Side-chain replacements in a nanobody designed against KaiB

The target was the bacterial circadian clock protein KaiB: MNHDFVRLRLYVAGDSPNSQQARKNLQAFCEKHLVGCHVLEIVDVLLSLEQALEDGILMTPALVILSASPLRTVIGTLSDPQVVLNALQLAGIER

The starting nanobody was: QVQLQESGGGLVQAGGSLRLSCAASGNTFSIRIMGWYRQAPGKEREFVAAISSGGSTNYADSVKGRFTISRDNAKNTVYLQMNSLKPEDTAVYYCASILRRYWGQGTQVTVSS

Structure prediction before any mutation:
Amino acid sequence: MNHDFVRLRLYVAGDSPNSQQARKNLQAFCEKHLVGCHVLEIVDVLLSLEQALEDGILMTPALVILSASPLRTVIGTLSDPQVVLNALQLAGIER
Amino acid sequence: QVQLQESGGGLVQAGGSLRLSCAASGNTFSIRIMGWYRQAPGKEREFVAAISSGGSTNYADSVKGRFTISRDNAKNTVYLQMNSLKPEDTAVYYCASILRRYWGQGTQVTVSS
């Protein structure tokens, strides 16, 4: 089990353009920066609203870094990889 | 800052073994996941193996069963045991932190047939 690796969850709203872009951008980010060292779960809020609300997700797309305490969230399409890198650094993955 | 230094590369015949070391110095508490990467001539760098501070590991399919990554947290050193080496494993091997902020200078591994 990869509890010590980077655990990520991406909340999306169906196949909306922003959700499609966030999926694409996050996949590319993981292949470039986290290959072999991450677990990614996609949650469609149209199918799992209760889970999204329990995690405090009010906007999609939203990336949650599950390996952080407290949880860290990045809102938007994740088009700028530096934003995701900064969030991972603040989560303590690599300072 | 963190500095990484690889060692243990060299020339070996196919079927042989090498053990690479990556010594980390500086503020090593800031690095939780370390990896090995390699670059063969004319190719892009590719992932080889990774290990977390808790000991979880992952490997590229091309090296599974032949390579073993391990970590000695007391010595701040990560190892790559490479067995059953093939000419296709010839490359410069680099250790790096997971977000690729810290890289070593690389060590050459050459596997002759």

The site on KaiB comprised the stretch from His3 to Val6, a helix end and loop from Lys32 to Cys37, helical Leu85, Leu88 and Gln89, and the tail from Gly92 to Arg95. All structures and outcomes here were computed, and none was measured. Numbering runs sequentially along each chain, with no antibody scheme. Each step altered the incumbent, the best nanobody so far, and only improvements were carried forward.

Step 1, I98T + L99G, altered CDR3, where Ile98 touched KaiB Leu34 and Cys37, and Leu99 lay against KaiB Leu85, Leu88 and Glu94. The pair was predicted to weaken binding greatly. No reliable pose emerged. Loss of hydrophobic surface was a plausible cause, though neither replacement could be blamed separately.

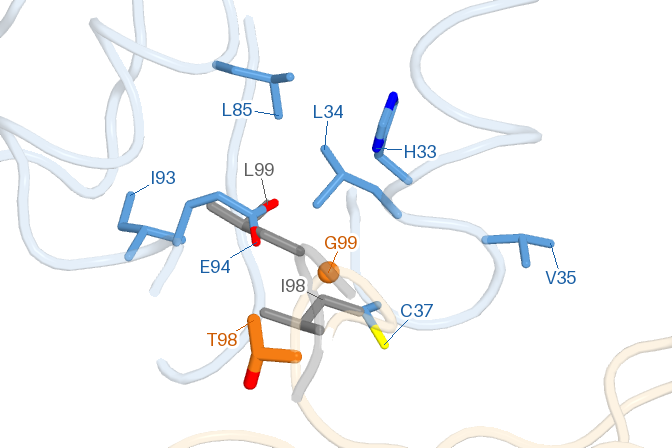
L99G + I98T near KaiB Leu34, Cys37, Leu85 and Glu94, with old side chains gray, new ones orange and target residues blue. Each close-up shows one of several predicted models, with close polar atoms joined by dashes; the text counts only contacts that most of the models share.

Step 2 was S30A + S56D + S97G. These serines had contacted KaiB Arg95, Phe5 and Glu94, respectively. Predicted binding was essentially unchanged. Ala30 still touched Arg95, Asp56 sat near the like charge of KaiB Asp4, and Gly97 lacked the serine's hydrogen bond. Nanobody Arg100 gained contact with KaiB His33, perhaps offsetting small losses.

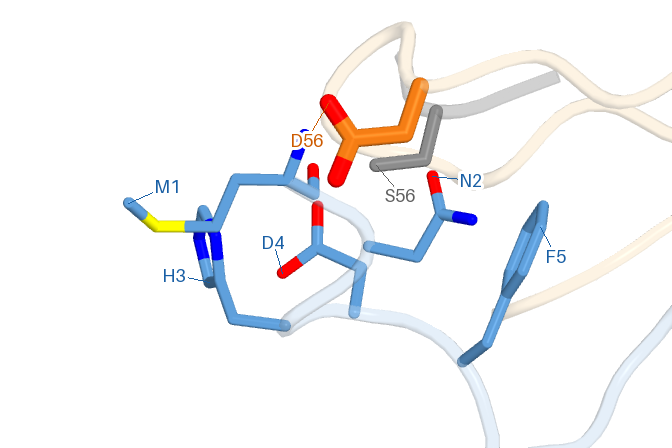
S56D beside KaiB Asp4 and Phe5.

Step 3, I33V + I98T + L99N, changed the same CDR3 pair along with Ile33 of CDR1, which rested on KaiB Phe5 and Cys37. Modelled binding weakened sharply. The nanobody could not be placed confidently, so no contacts showed which replacement mattered.

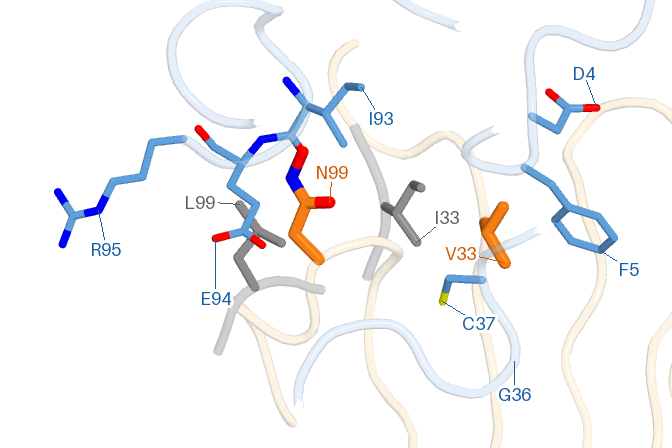
L99N + I33V with KaiB Phe5, Cys37 and Glu94.

Step 4 made L99N alone, removing the leucine that met KaiB Leu85 and Leu88. This was predicted to weaken binding severely. Again there was no dependable pose. Asparagine is close to leucine in size but polar, so this patch probably needed a hydrophobic partner.

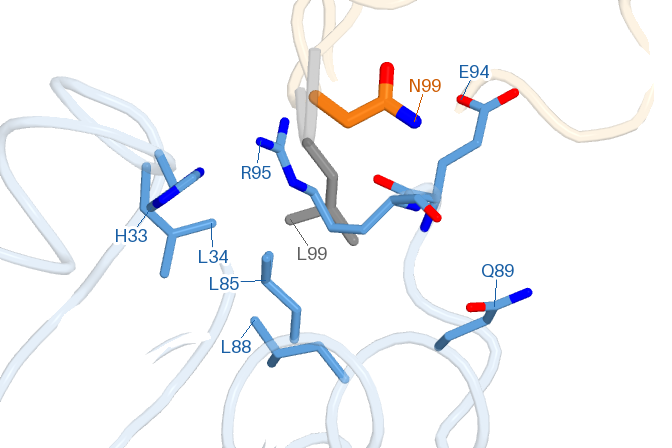
L99N near KaiB Leu85, Leu88 and Glu94.

In step 5, R100G removed a CDR3 side chain that hydrogen-bonded to the backbone of KaiB Lys32. Predicted binding held level. The glycine backbone bonded to KaiB Glu94, and nanobody Arg32 to the backbone of KaiB Ser67, possibly compensating.

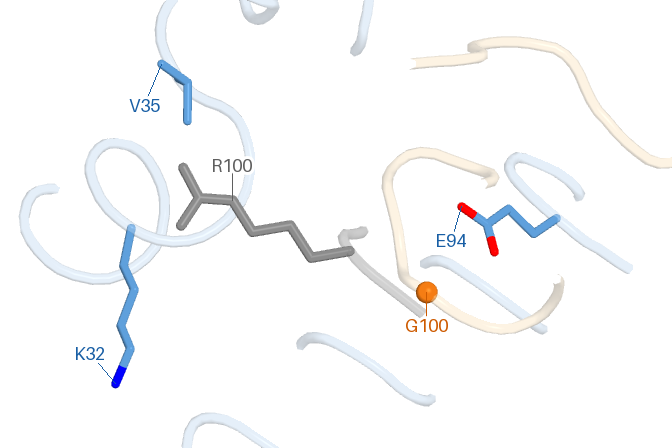
R100G with KaiB Lys32, Val35 and Glu94.

Step 6, S56V, replaced the CDR2 serine lying against KaiB Phe5. It was predicted to weaken binding. The resulting pose was too uncertain to supply an explanation.

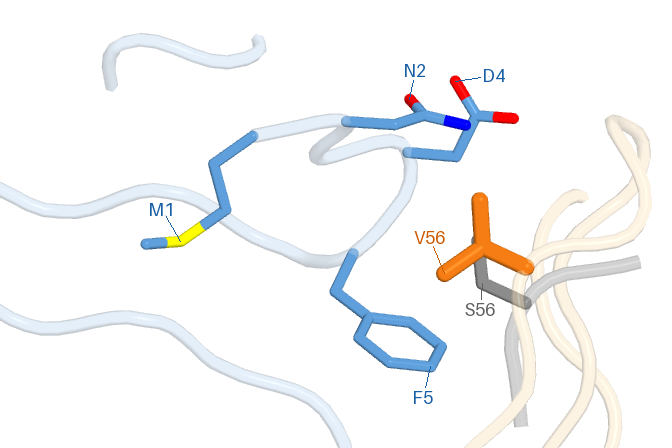
S56V next to KaiB Asp4 and Phe5.

Step 7 combined S30F + N58V + L99K. Ser30 had touched KaiB Arg95, Asn58 had met KaiB Phe5 and Gly36, and Leu99 had covered the target's leucine patch. Computed binding became far weaker, with no trustworthy pose. A charge at position 99 probably suited that patch poorly, although the other replacements may have contributed.

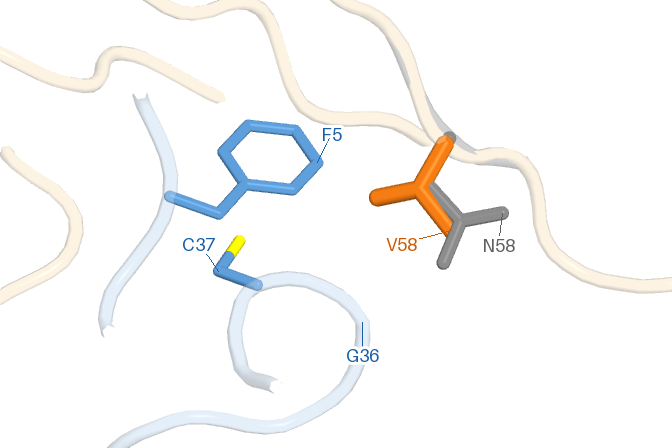
N58V, laid onto the earlier design's pose, near KaiB Phe5, Gly36 and Cys37.

Step 8, S56L + I98T + L99S, changed the serine beside KaiB Phe5 and both hydrophobic CDR3 contacts. It was predicted to weaken binding greatly, leaving the starting design as incumbent. No convincing complex formed, consistent with the cost of another polar residue at nanobody position 99.

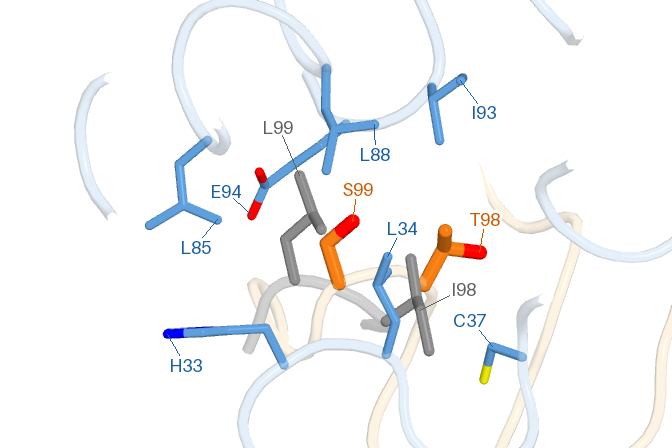
L99S + I98T among KaiB Leu34, Cys37, Leu85 and Leu88.

Step 9 was T57S + I98T. Thr57 in CDR2 only grazed KaiB Phe5, while Ile98 leaned on KaiB Leu34 and Cys37. The pair was predicted to strengthen binding and entered the incumbent. Ser57 remained peripheral, Thr98 met KaiB Ile93, and nanobody Arg100 settled against KaiB Lys32. The smaller threonine may have let CDR3 sit differently. Its earlier appearances had all coincided with loss of Leu99, which probably masked any benefit.

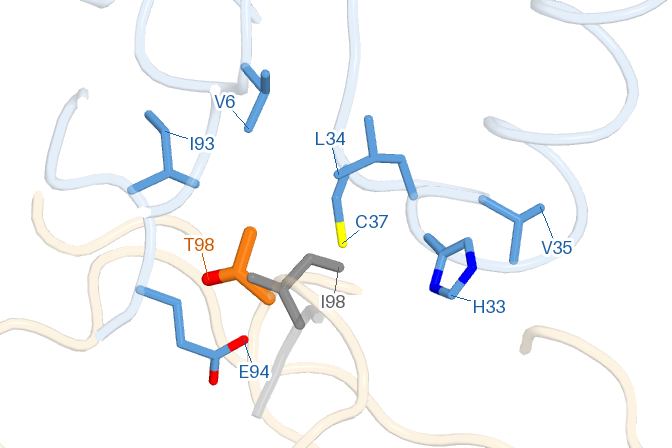
I98T with KaiB Leu34, Cys37 and Ile93.

Step 10, R100K, replaced an arginine that touched KaiB Lys32 and His33 and bonded to the former's backbone. Predicted binding strengthened, and the lysine was kept. It retained only the His33 contact. Elsewhere, nanobody Ser30, Tyr37 and Ser56 gained contacts with KaiB Arg95, Val35 and Phe5, respectively, while Ser56 lost a bond to KaiB Met1. A slimmer side chain of the same charge may have eased the overall fit.

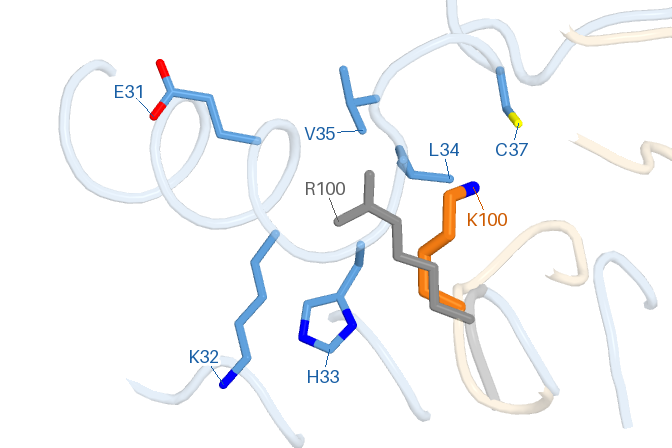
R100K beside KaiB Lys32 and His33.

Step 11 made S56L + L99I. Ser56 had contacted KaiB Asp4 and Phe5, and Leu99 now nestled among KaiB Leu34, Leu85, Leu88, Ile93 and Glu94. The combination was predicted to weaken binding. Leu56 could not form the serine's hydrogen bond to Asp4, and Ile99 kept its backbone bonds but lost Leu34, Leu88 and Ile93. Isoleucine branches closer to the backbone, so shape may have mattered as well as hydrophobicity, though neither replacement was isolated.

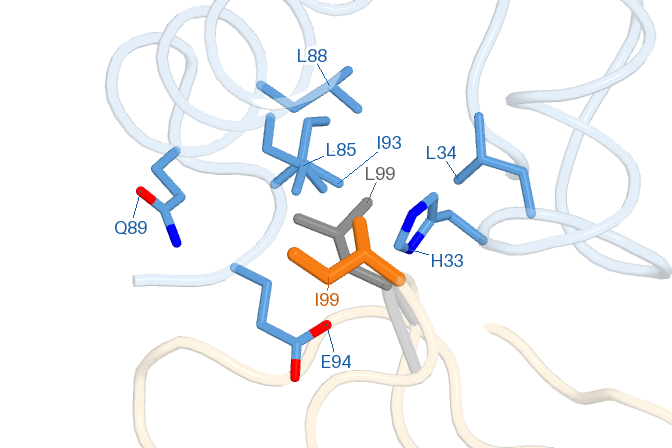
L99I among KaiB Leu34, Leu85, Leu88 and Ile93.

In step 12, T98I restored isoleucine where threonine touched KaiB Ile93 and bonded through its backbone to KaiB Glu94. Modelled binding weakened. Ile98 returned to KaiB Leu34 and Cys37, while nanobody Leu99 lost Leu34 and framework Tyr37 lost its hold on KaiB Val35. This isolated the value of threonine, which seemingly left room for other residues to engage.

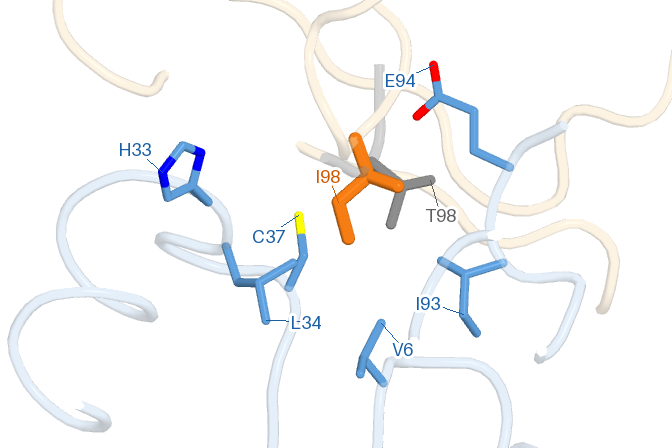
T98I near KaiB Leu34, Cys37, Ile93 and Glu94.

Step 13 applied S56V to the current incumbent, whose serine bonded to KaiB Asp4 and touched Phe5. There was no appreciable change in predicted binding, so serine stayed. Valine lay against both target residues, perhaps trading a hydrogen bond for packing. The contrast with step 6 suggested that its effect depended on the surrounding sequence.

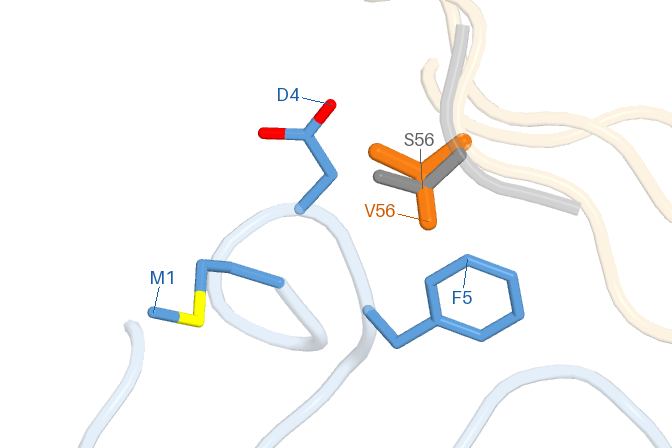
S56V with KaiB Met1, Asp4 and Phe5.

Step 14 was N58T + Y102F. Asn58 had touched KaiB Phe5 and bonded to the Gly36 backbone, while Tyr102 in CDR3 rested on KaiB Glu94. Together they were predicted to weaken binding. Both new residues kept the packing, but the Gly36 bond vanished and nanobody Ser56 left Phe5. Those losses may have outweighed gains that included a salt bridge from nanobody Arg101 to Glu94.

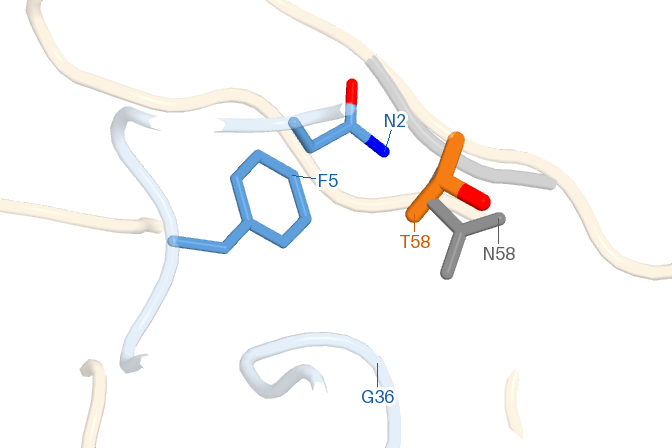
N58T near KaiB Phe5 and Gly36.

Step 15 combined R32F + I33V + S57T. In the nanobody, Arg32 of CDR1 had contacted KaiB Gly92 and Ile93, Ile33 had covered KaiB Phe5 and Cys37, and Ser57 had skimmed Phe5. Predicted binding strengthened, and all three were adopted. Phe32 met KaiB His3, while Val33 and Thr57 kept their predecessors' partners. Nanobody Ser30 and Gly54 gained backbone-to-backbone bonds with KaiB Glu94 and His3, respectively, although Leu99 lost KaiB Leu85. Aromatic packing and the added bonds plausibly helped, but no single replacement could take the credit.

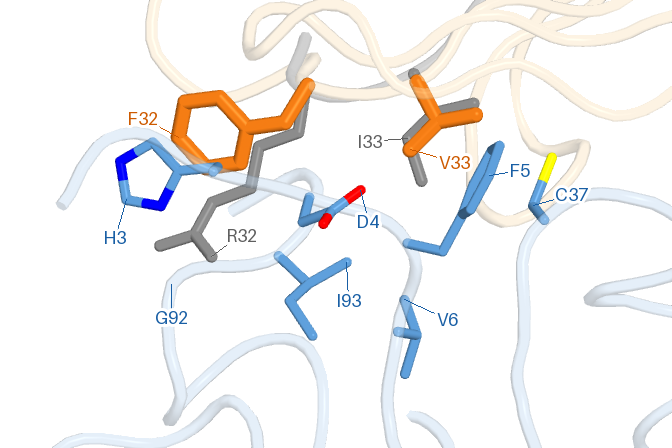
I33V + R32F with KaiB His3, Phe5, Cys37 and Ile93.

Step 16, V33T + T98R, replaced the valine on KaiB Phe5 and Cys37 and the threonine on KaiB Ile93. It was predicted to weaken binding drastically. No reliable pose remained. A hydroxyl against a hydrophobic surface, a bulky charge in a confined space, or both could have been responsible.

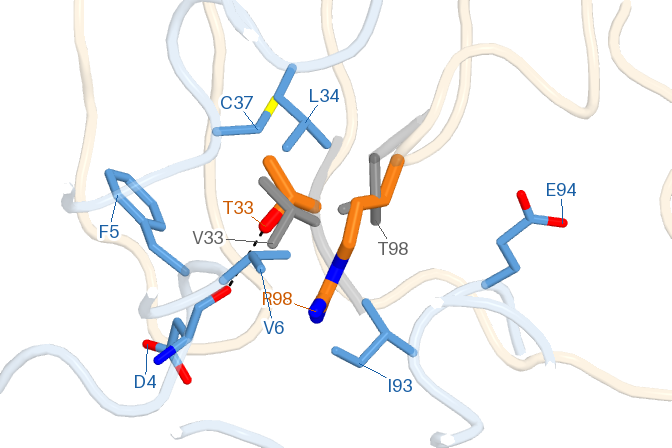
T98R + V33T near KaiB Phe5, Cys37 and Ile93.

The best design came from step 15 and carried R32F + I33V + I98T + R100K, with position 57 back at threonine. Its interface was modelled with confidence, and it was predicted to bind far more strongly than the start.

Its sequence was: QVQLQESGGGLVQAGGSLRLSCAASGNTFSIFVMGWYRQAPGKEREFVAAISSGGSTNYADSVKGRFTISRDNAKNTVYLQMNSLKPEDTAVYYCASTLKRYWGQGTQVTVSS

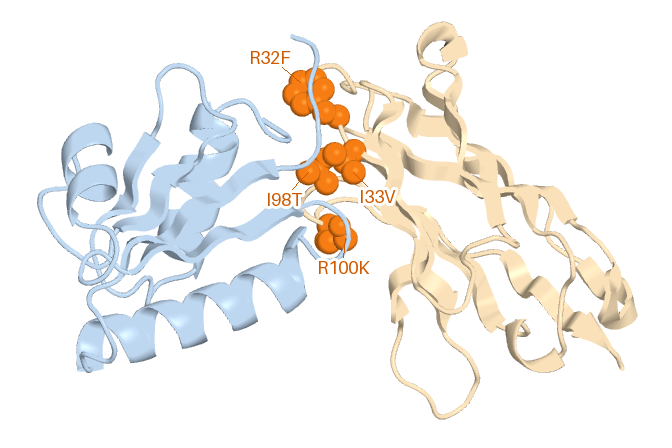
The whole final complex, with KaiB pale blue, the nanobody pale orange and side chains that differ from the start as orange spheres.

Above all, the predictions favored leucine at nanobody position 99, facing KaiB Leu34, Leu88 and Ile93, flanked by a small threonine at 98 and lysine at 100. They favored a hydrophobic residue at 33 against KaiB Phe5 and Cys37, with valine there and phenylalanine at 32 supported only as part of a combination. Around this core, the preferred design used Tyr37 and Asn58 to hydrogen-bond to the backbone of KaiB Val35 and Gly36, and Ser30 and CDR3 to hold KaiB Glu94. Nanobody position 56 showed no gain from anything larger than serine. The predictions argued against glycine or polar and charged residues at 99, against isoleucine at 98, and against pairing a polar residue at 33 with arginine at 98.